# Editing an antibody against an Acinetobacter restriction endonuclease

The binder covers a patch of strands and loops where hydrophobic side chains lie among polar and charged ones. This surface belongs to a restriction endonuclease, possibly just one domain of it, from an unclassified Acinetobacter. All structures and binding effects here come from computation, not measurement.

Target sequence: MNTSLIEVKDQFEVKYAVIGTFNTSQHASNLSQINIKFITVDNENIRPSFDLNFHSLNTGKIYQLI

Starting antibody Fv: VH: QVHLVQSGSELKKPGASVKVSCKASGYTFTSFTLKWVRQAPGQGLEWMGWIRRDTGKPAYAQGFTGRFVFSLDTSVDTAFLEISSLKTEDTGIYYCATDLVTPSEDGDNFRKERAVWGRGTLVTVSS VL: QSVLTQPPSASGTPGQSVNISCSGSSSIIGFNDVYWYQQLPGTAPKLLIYRDDERASGVPDRFSGSKSDTSASLAISGLRSEDEADYYCATPDVSKQLGLFGGGTKLTVL

Co-folded model of the target and the binder:
């Protein structure tokens, strides 16, 4: 798994630099390159929802990729 | 409470247009992506796409990139689905939906993911 | 195949357990969280399971979810007549920034 700093914002338009953790796609038939597995905010690993948002269960904040 | 209130049923002829509304009540439009889902009679759910509240940019699933337009009016917390050049195969129920994280409805203090769905708008297209 | 595949129907009697399967590629099922929805006749879908195995608020513990690399399962124990509904699996496809629904399973309680 690869990590990098990424920029996100919450539902109040506040921006954060957070660590993204990414899967490398193992299927060559898809041009999918790097899939985000979760973001880490304040030691919470937040997996994407069906709406493709990152919903903190600890705080109730909703993060979106910029 | 967060609710999505959809406009009433529509009866249209082929070639017409329709505009379905989805009004948020409560604390919905400040923080989410709103998706649209179609269900043809007797069929399963089809994910049509979504619109981001913050940018107003839609994304459409394959098969919905032509005659289907998502839009927002944030001044009245309302999303719209417009379908042009209606065909009989567009007949179905159209849902708007979003995901939230809220306290449990069971009265405990744990936060859980929650889905909020409109009741659906029936669009009937017949000659 | 990139499509989520469900059996079109399932059945059981009150008190039994049933499992509803959802099959897909490892790049869809293995990489992404699986969601389960219940749709009672004439109603909007209702979220049952999120993040593969977490119950949504108000969902009884007789509903449970599980997942392997290419398959997900919704288990319903203590089957009741009110469980007669259509059931859909769903996943985000994060790589395409789109969602997917399975074809749905009609559960009949006999």
């Amino acid at each position: 798994m690869n990590t990098s700093l990424i920029e996100v914002k919450d539902q109040f338009e506040v921006k954060y630099a957070v660590i993204g953790t990414f899967n490398t796609s193992q299927h060559a038939s898809n041009l999918s390159q790097i899939n985000i597995k979760f973001i880490t905010v304040d030691n919470e690993n937040i997996r994407p929802s069906f709406d493709l948002n990152f919903h903190s269960l600890n705080t109730g904040k909703i993060y979106q990729l910029i | 409470q967060v609710h999505l209130v959809q406009s009433g049923s529509e009866l249209k002829k082929p070639g017409a247009s329709v505009k379905v509304s989805c009004k948020a009540s409560g604390y919905t439009f400040t923080s989410f992506t709103l998706k649209w889902v179609r269900q043809a009679p007797g069929q399963g759910l089809e994910w049509m796409g979504w619109i981001r509240r913050d940018t107003g940019k839609p994304a459409y699933a394959q098969g919905f990139t032509g005659r289907f337009v998502f839009s927002l009016d944030t001044s009245v917390d309302t999303a719209f689905l417009e379908i042009s050049s209606l065909k009989t195969e567009d007949t179905g129920i159209y849902y708007c939906a979003t995901d939230l994280v809220t306290p449990s409805e069971d009265g405990d203090n744990f936060r859980k993911e929650r889905a909020v769905w409109g009741r659906g708008t029936l669009v009937t297209v017949s000659s | 195949q990139s499509v989520l595949t469900q059996p079109p129907s399932a059945s059981g009697t009150p008190g039994q357990s049933v499992n509803i399967s959802c099959s897909g590629s490892s790049s869809i099922i293995g990489f992404n969280d699986v969601y389960w929805y219940q749709q009672l006749p004439g109603t909007a879908p209702k979220l049952l399971i999120y993040r593969d195995d977490e119950r949504a608020s108000g969902v009884p513990d007789r509903f449970s979810g599980s997942k392997s690399d290419t398959s997900a399962s919704l288990a319903i124990s203590g089957l009741r007549s009110e469980d007669e509904a259509d059931y859909y699996c769903a996943t985000p496809d994060v790589s395409k920034q789109l969602g997917l629904f399975g074809g749905g399973t009609k559960l009949t309680v006999l």

H: and L: mark the binder's heavy and light chains, each numbered sequentially; unprefixed residues belong to the target. Each trial edits the reference, the best design so far, and is compared with it.

## Trial 1: L:p.Arg51His

L:Arg51 in CDR-L2 packs on Leu57 and hydrogen-bonds to Arg47 and the His55 backbone. Assume histidine replaces it. Is binding predicted to drop?

Prediction: No, it stays about level, and the reference stands. Histidine gives up His55 and Leu57 but packs on Arg47 and bonds to the Pro48 backbone, probably an even trade.

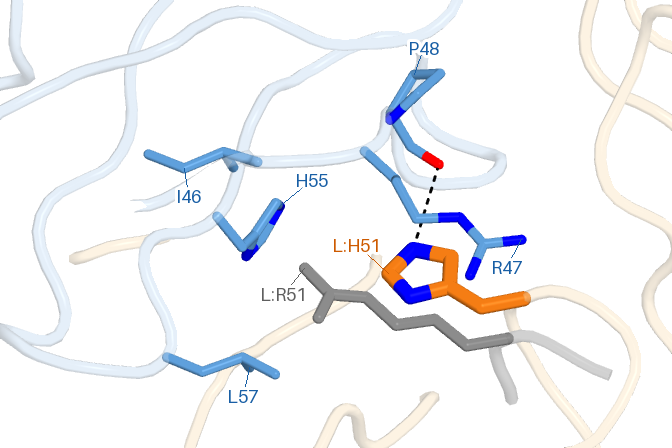
L:p.Arg51His near Arg47, Pro48 and His55, with the old side chain gray, the new one orange and target residues blue. Only one of the repeated predictions is pictured each time, with dashes for its possible hydrogen bonds; the text follows the consensus of the predictions, so the two can differ.

## Trial 2: L:p.Leu98Arg

L:Leu98 in CDR-L3 only grazes Leu52. With arginine here, is binding increased, decreased or unchanged?

Prediction: Increased, and this becomes the reference. Arginine makes no steady target contact, so the benefit seems indirect: L:Gln97 now packs on Leu52, H:Trp50 on Asp51 and H:Arg52 on Gln64.

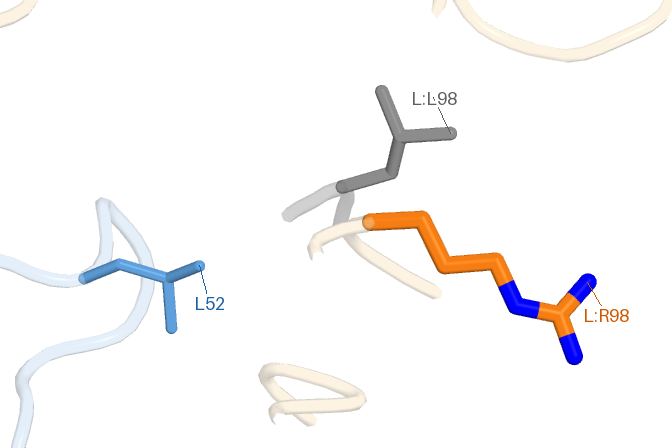
L:p.Leu98Arg near Leu52.

## Trial 3: H:p.Asp99Phe/L:p.Ala90Leu

H:Asp99 in CDR-H3 hydrogen-bonds with Asp51 despite their like charges, and L:Ala90 sits against Phe50. Do these edits tighten or loosen binding?

Prediction: Loosened greatly, by the look of it. The complex cannot be modelled with confidence, so no contacts explain the loss. Crowding around Phe50 is one possibility.

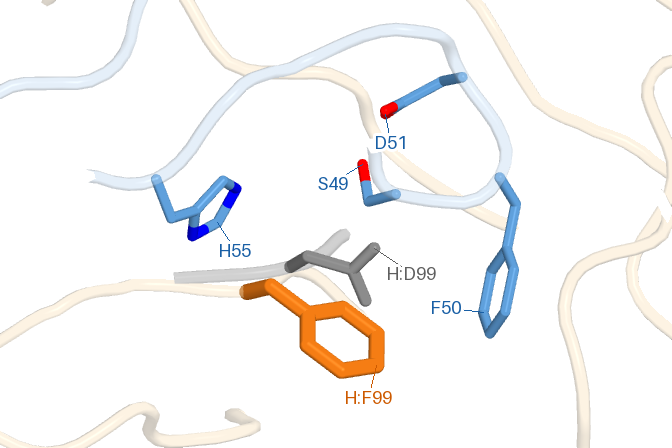
H:p.Asp99Phe near Phe50 and Asp51.

## Trial 4: H:p.Asp99Val/L:p.Phe31Thr

H:Asp99 lies against Asp51, while L:Phe31 in CDR-L1 covers Asn23, Asn35 and Lys37. Say we introduce valine and threonine, respectively. Gain, loss or no real change?

Prediction: Loss. Valine packs on Asp51 and His55, and threonine retains only Asn23. The H:Lys35 salt bridge to Asp51 and the L:Tyr35 bond to the Phe50 backbone disappear, which may outweigh the relief of charge repulsion.

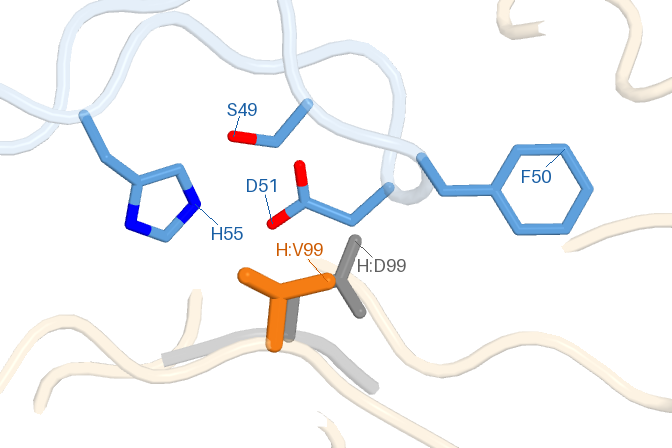
H:p.Asp99Val near Asp51 and His55.

## Trial 5: H:p.Asp99Phe/H:p.Val101Ser/L:p.Phe31Asp

H:Asp99 meets Asp51, H:Val101 packs on His55 and Leu57, and L:Phe31 reaches Lys37. Could these edits cost the binder some grip?

Prediction: No, the grip stays much as before, and the reference is unchanged. H:Phe99 packs on Phe50 and Asp51, and L:Asp31 forms a salt bridge with Lys37, perhaps compensating for serine's scant contact.

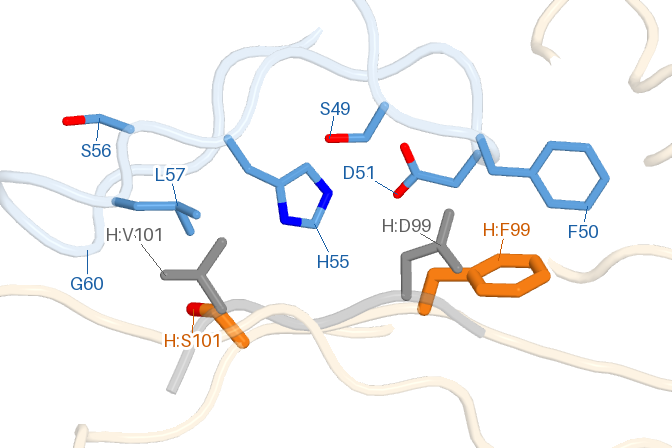
H:p.Asp99Phe/H:p.Val101Ser near Phe50, Asp51, His55 and Leu57.

## Trial 6: H:p.Arg111Phe/H:p.Glu113Tyr

In CDR-H3, H:Arg111 lies along Leu57, Thr59 and Gly60 and bonds to the Asn58 backbone. H:Glu113 brushes Ser49 and Leu57. Does this variant gain or lose affinity?

Prediction: It gains affinity and becomes the reference. H:Phe111 covers Leu57 through Gly60, H:Tyr113 packs on Ser49, His55 and Leu57, and both H:Phe110 and H:Phe111 make backbone bonds with Leu57. Rings plausibly suit this uncharged surface, though neither edit is tested alone.

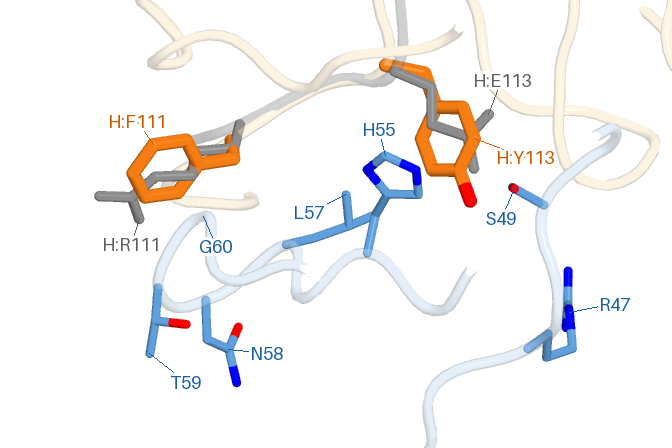
H:p.Arg111Phe/H:p.Glu113Tyr near Ser49, His55, Leu57 and Thr59.

## Trial 7: H:p.Asp99Glu/H:p.Phe111Arg

H:Asp99 bonds to Asp51 through its backbone, and H:Phe111 covers the Leu57 loop. Assume both edits are made. Is binding predicted to drop?

Prediction: No, it holds roughly level, so neither is kept. The longer glutamate bonds to Ser49 and the Phe50 and Asp51 backbones, while arginine bonds to the Leu57 and Asn58 backbones. These polar contacts may make up for the ring.

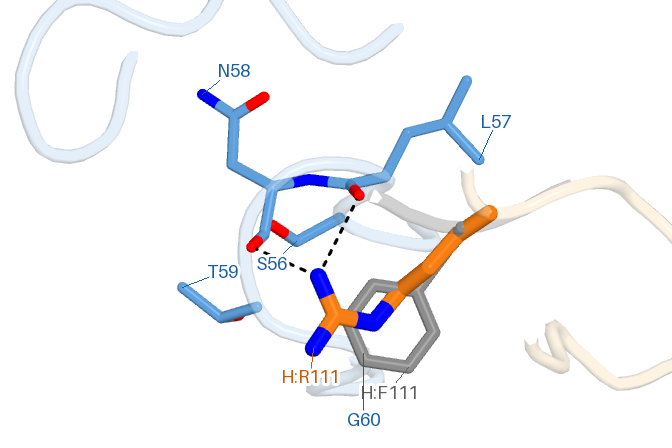
H:p.Phe111Arg near Leu57, Asn58 and Thr59.

## Trial 8: H:p.Thr98Gln/H:p.Phe111Tyr/L:p.Asp33Thr

H:Thr98 skims Asp51, H:Phe111 rests on the Leu57 loop, and L:Asp33 forms a salt bridge with Arg47. Is binding increased, decreased or unchanged by these edits?

Prediction: Decreased. Glutamine adds little, and tyrosine keeps the ring's contacts while bonding to the Thr59 backbone. Neutral threonine loses the salt bridge, a plausible cause, although L:Asp52 now pairs with Arg47.

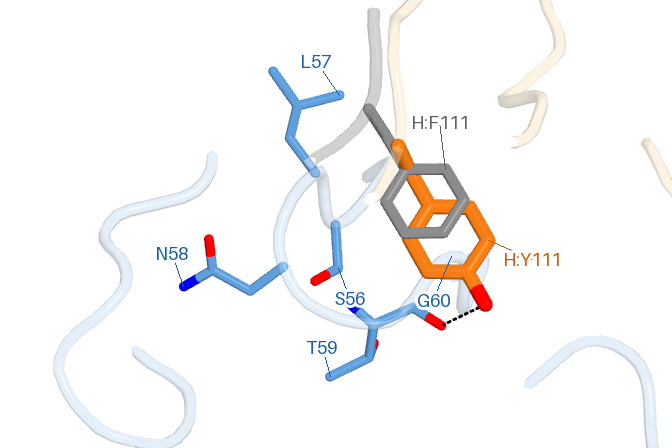
H:p.Phe111Tyr near Leu57, Thr59 and Gly60.

## Trial 9: H:p.Val101Asp/L:p.Phe31Asp

H:Val101 touches His55 and Gly60, and L:Phe31 packs on Asn23, Asn35 and Lys37. With aspartate at both, is binding tightened or loosened?

Prediction: Tightened, it appears, and both edits enter the reference. H:Asp101 hydrogen-bonds to His55 and extends its packing to Leu57 and Ile62, while the L:Asp31 backbone bonds to Arg47. Giving histidine a polar partner may help, but the credit cannot be divided.

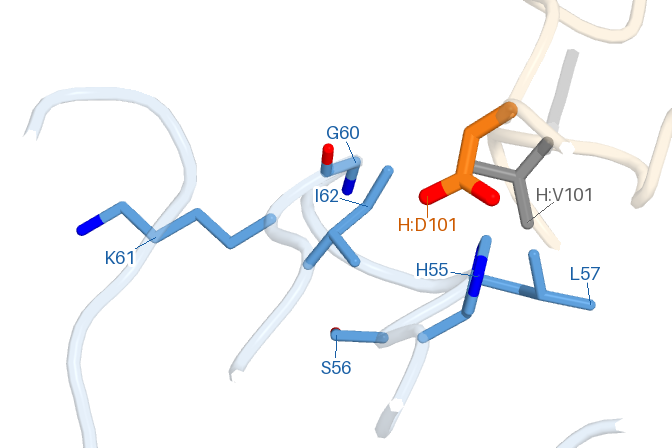
H:p.Val101Asp near His55, Leu57, Gly60 and Ile62.

## Trial 10: H:p.Asp99Phe/H:p.Phe110Lys

H:Asp99 packs on Asp51, and H:Phe110 on Asn58. Say we make both edits. Gain, loss or no real change?

Prediction: No real change, and the reference stays. H:Phe99 packs on Phe50 and Asp51, and lysine hydrogen-bonds to Asn58. These gains may be offset as H:Thr33 loses its Asn53 bond and H:Lys35 leaves Phe50.

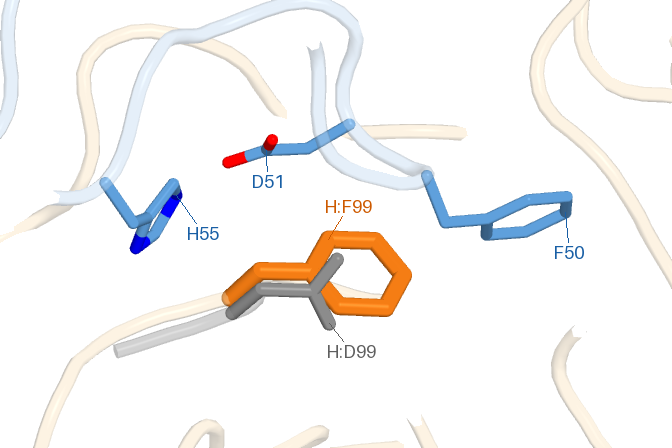
H:p.Asp99Phe near Phe50 and Asp51.

## Trial 11: H:p.Ser31Asn/H:p.Arg52Phe/L:p.Thr91Pro

H:Ser31 bonds to the Gln11 backbone, H:Arg52 bonds to the Leu65 backbone and packs on Gln64, and L:Thr91 grazes Phe50. Could these edits weaken the grip?

Prediction: Yes, it loosens sharply. Both hydrogen bonds vanish, though phenylalanine still touches Gln64. Proline makes no steady contact and might distort CDR-L3. Any of the edits could contribute.

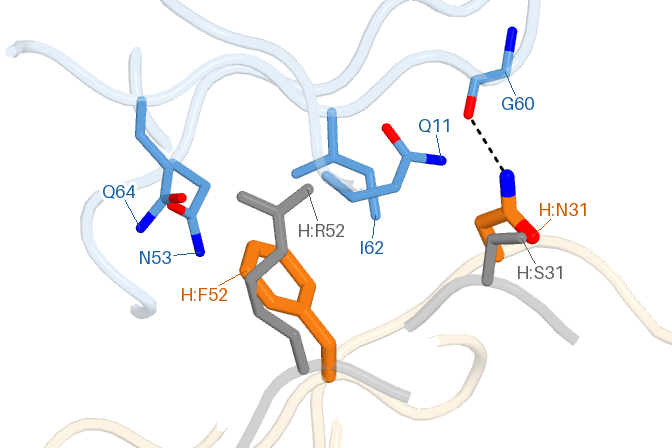
H:p.Ser31Asn/H:p.Arg52Phe near Gln11, Ile62 and Gln64, with the old binder laid onto the new pose.

## Trial 12: H:p.Thr33Asp/H:p.Asp99Phe

H:Thr33 in CDR-H1 hydrogen-bonds to Asn53 and Gln64, and H:Asp99 adjoins Asp51. Does this variant gain or lose affinity?

Prediction: It loses affinity. H:Phe99 again packs on Phe50 and Asp51, but H:Asp33 hardly reaches either amide, and H:Asp101 slips off Leu57 and Ile62. The missing threonine bonds are a likely contributor.

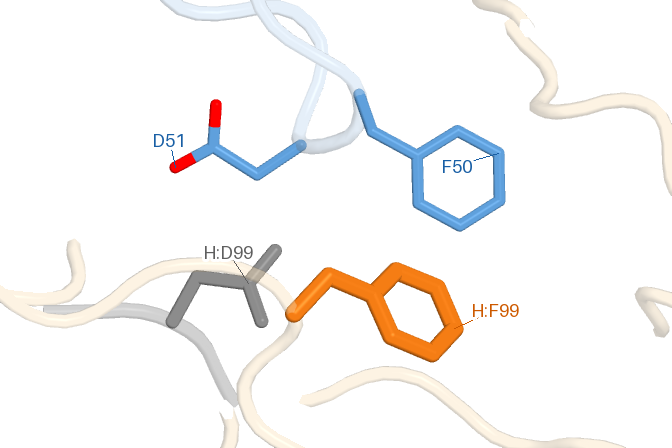
H:p.Asp99Phe near Phe50 and Asp51, with the old binder laid onto the new pose.

## Trial 13: H:p.Thr55Gln/L:p.Asp33Trp/L:p.Tyr35Leu

H:Thr55 has no steady contact, and L:Asp33 pairs with Arg47. L:Tyr35 packs on Ser49 and Phe50 and bonds to the latter's backbone. Assume all three are replaced. Is binding predicted to drop?

Prediction: Yes, it drops. Glutamine remains uninvolved, tryptophan packs on Arg47 without a salt bridge, and leucine touches Phe50 without a hydrogen bond. Packing alone seems a poor substitute for these polar links.

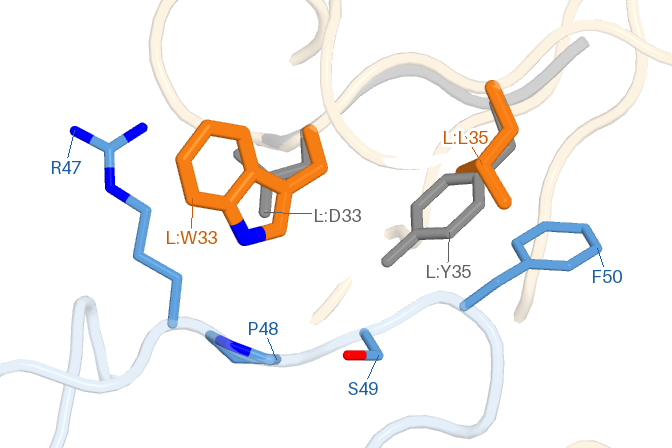
L:p.Asp33Trp/L:p.Tyr35Leu near Arg47, Ser49 and Phe50.

## Trial 14: H:p.Asp101Val/H:p.Phe111Ser/L:p.Arg98Leu

H:Asp101 bonds to His55, H:Phe111 covers Leu57, Thr59 and Gly60, and L:Arg98 brushes Leu52. Do these edits leave binding increased, decreased or unchanged?

Prediction: Greatly decreased. Valine loses the His55 bond and the Ile62 contact, serine touches only Leu57, and leucine still just brushes Leu52. A weaker CDR-H3 hold probably contributes, as may undoing trial 2.

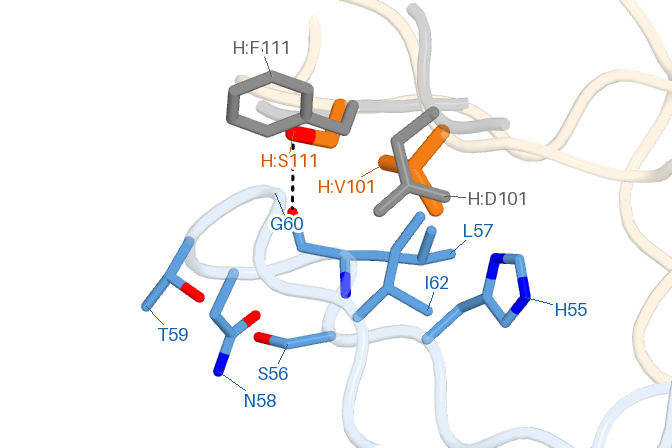
H:p.Asp101Val/H:p.Phe111Ser near His55, Leu57, Thr59 and Ile62.

## Trial 15: H:p.Phe32Leu/H:p.Gly107Asp/H:p.Phe110Lys

H:Phe32 packs on Ile62, H:Gly107 has no steady contact, and H:Phe110 touches Asn58. Is binding tightened or loosened by these edits?

Prediction: Tightened, seemingly, giving a new reference. Leucine contacts Gln11, Asn53, Ile62 and Gln64, lysine bonds to Asn58, and aspartate stays off the target. H:Lys35 regains its salt bridge with Asp51. Flexible leucine may fit better than the ring, though its effect is not isolated.

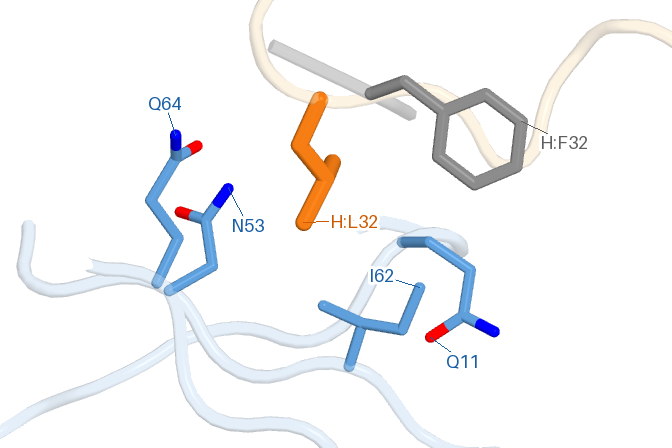
H:p.Phe32Leu near Gln11, Asn53, Ile62 and Gln64.

## Trial 16: L:p.Arg51Ser/L:p.Ala90Met

L:Arg51 bonds to the His55 backbone and packs on Leu57, while L:Ala90 touches Phe50. Say we make both edits. Gain, loss or no real change?

Prediction: A large loss. Neither new residue holds a steady contact. Serine may be too short to find other partners as histidine does in trial 1, and methionine, like leucine in trial 3, may be too bulky beside Phe50.

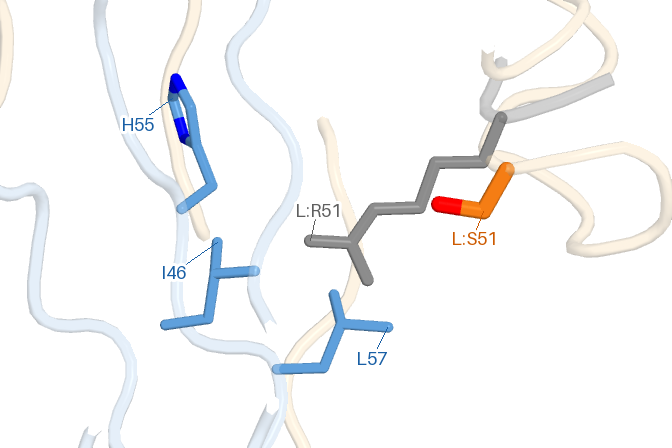
L:p.Arg51Ser near Ile46, His55 and Leu57.

## Trial 17: H:p.Asp99Phe

H:Asp99 now merely sits close to the like-charged Asp51. Could phenylalanine alone cost the binder some grip?

Prediction: Yes, the grip loosens. The ring packs on Ser49 and His55, but H:Thr33 loses its Gln64 bond, H:Lys35 leaves Phe50, and H:Asp54 stops packing on Lys9. The added bulk seems to unsettle other contacts, a cost that accompanying edits may mask in trials 5 and 10.

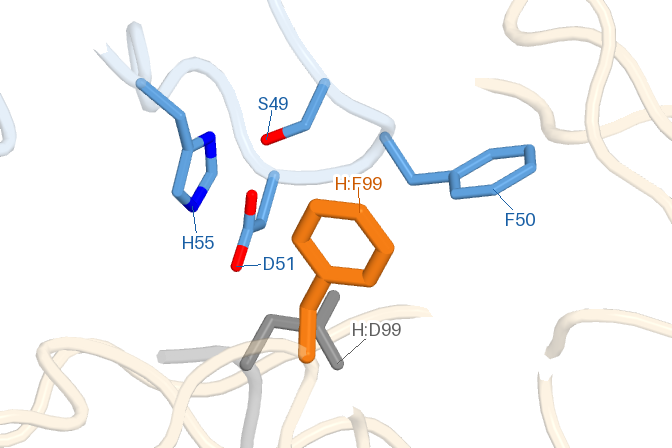
H:p.Asp99Phe near Ser49, Asp51 and His55.

## Trial 18: H:p.Phe111Trp/L:p.Gly30Arg

H:Phe111 covers Leu57, Thr59 and Gly60, and L:Gly30 skims Arg47. Does this variant gain or lose affinity?

Prediction: Neither; affinity is about the same, and the reference stands. Tryptophan repeats phenylalanine's contacts, and arginine bonds to Arg47 through its backbone, so the larger side chains apparently add little.

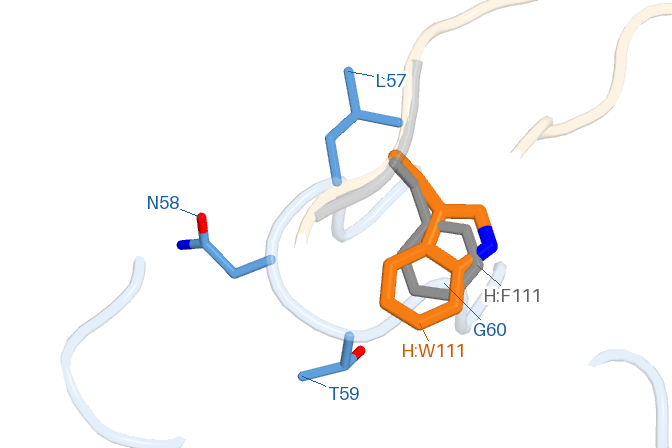
H:p.Phe111Trp near Leu57, Thr59 and Gly60.

## The resulting design

The best design is that of trial 15, which also carries the edits of trials 2, 6 and 9. Its interface is modelled with confidence, and it is predicted to bind far better than the start.

Final sequence: VH: QVHLVQSGSELKKPGASVKVSCKASGYTFTSLTLKWVRQAPGQGLEWMGWIRRDTGKPAYAQGFTGRFVFSLDTSVDTAFLEISSLKTEDTGIYYCATDLDTPSEDDDNKFKYRAVWGRGTLVTVSS VL: QSVLTQPPSASGTPGQSVNISCSGSSSIIGDNDVYWYQQLPGTAPKLLIYRDDERASGVPDRFSGSKSDTSASLAISGLRSEDEADYYCATPDVSKQRGLFGGGTKLTVL

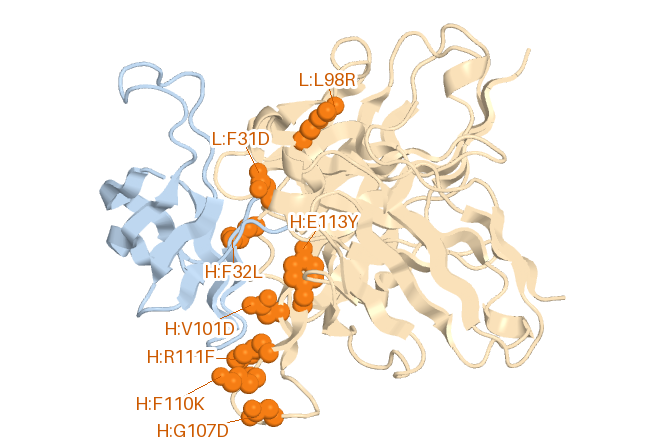
The whole final complex, with the target pale blue, the binder pale orange and side chains that differ from the start as orange spheres.

## What this target wants

Most edits come in groups, so preferences at single positions are inferences. The predictions favor enclosing Phe50 with L:Tyr35, L:Pro92, L:Phe101, H:Trp47 and a small L:Ala90. Nearby, they favor opposite charges: H:Lys35 for Asp51, L:Asp33 for Arg47 and H:Asp54 for Lys9.

From His55 to Ile62, they favor a hydrogen-bonding H:Asp101, an aromatic H:Tyr113 and a large residue at H:111, where phenylalanine, tryptophan and arginine all appear in variants that hold their own. Around Asn53, Gln64 and Leu65, they favor the packing of H:Leu32 and the hydrogen bonds of H:Thr33 and H:Arg52. L:Arg98 is favored too, despite little direct contact.

They weigh against bulk at L:90, serine at L:51 or H:111, and trading salt bridges or backbone bonds for packing alone. They also discourage making H:Asp99 hydrophobic: although it sits beside a like charge, no variant replacing it is predicted to bind better.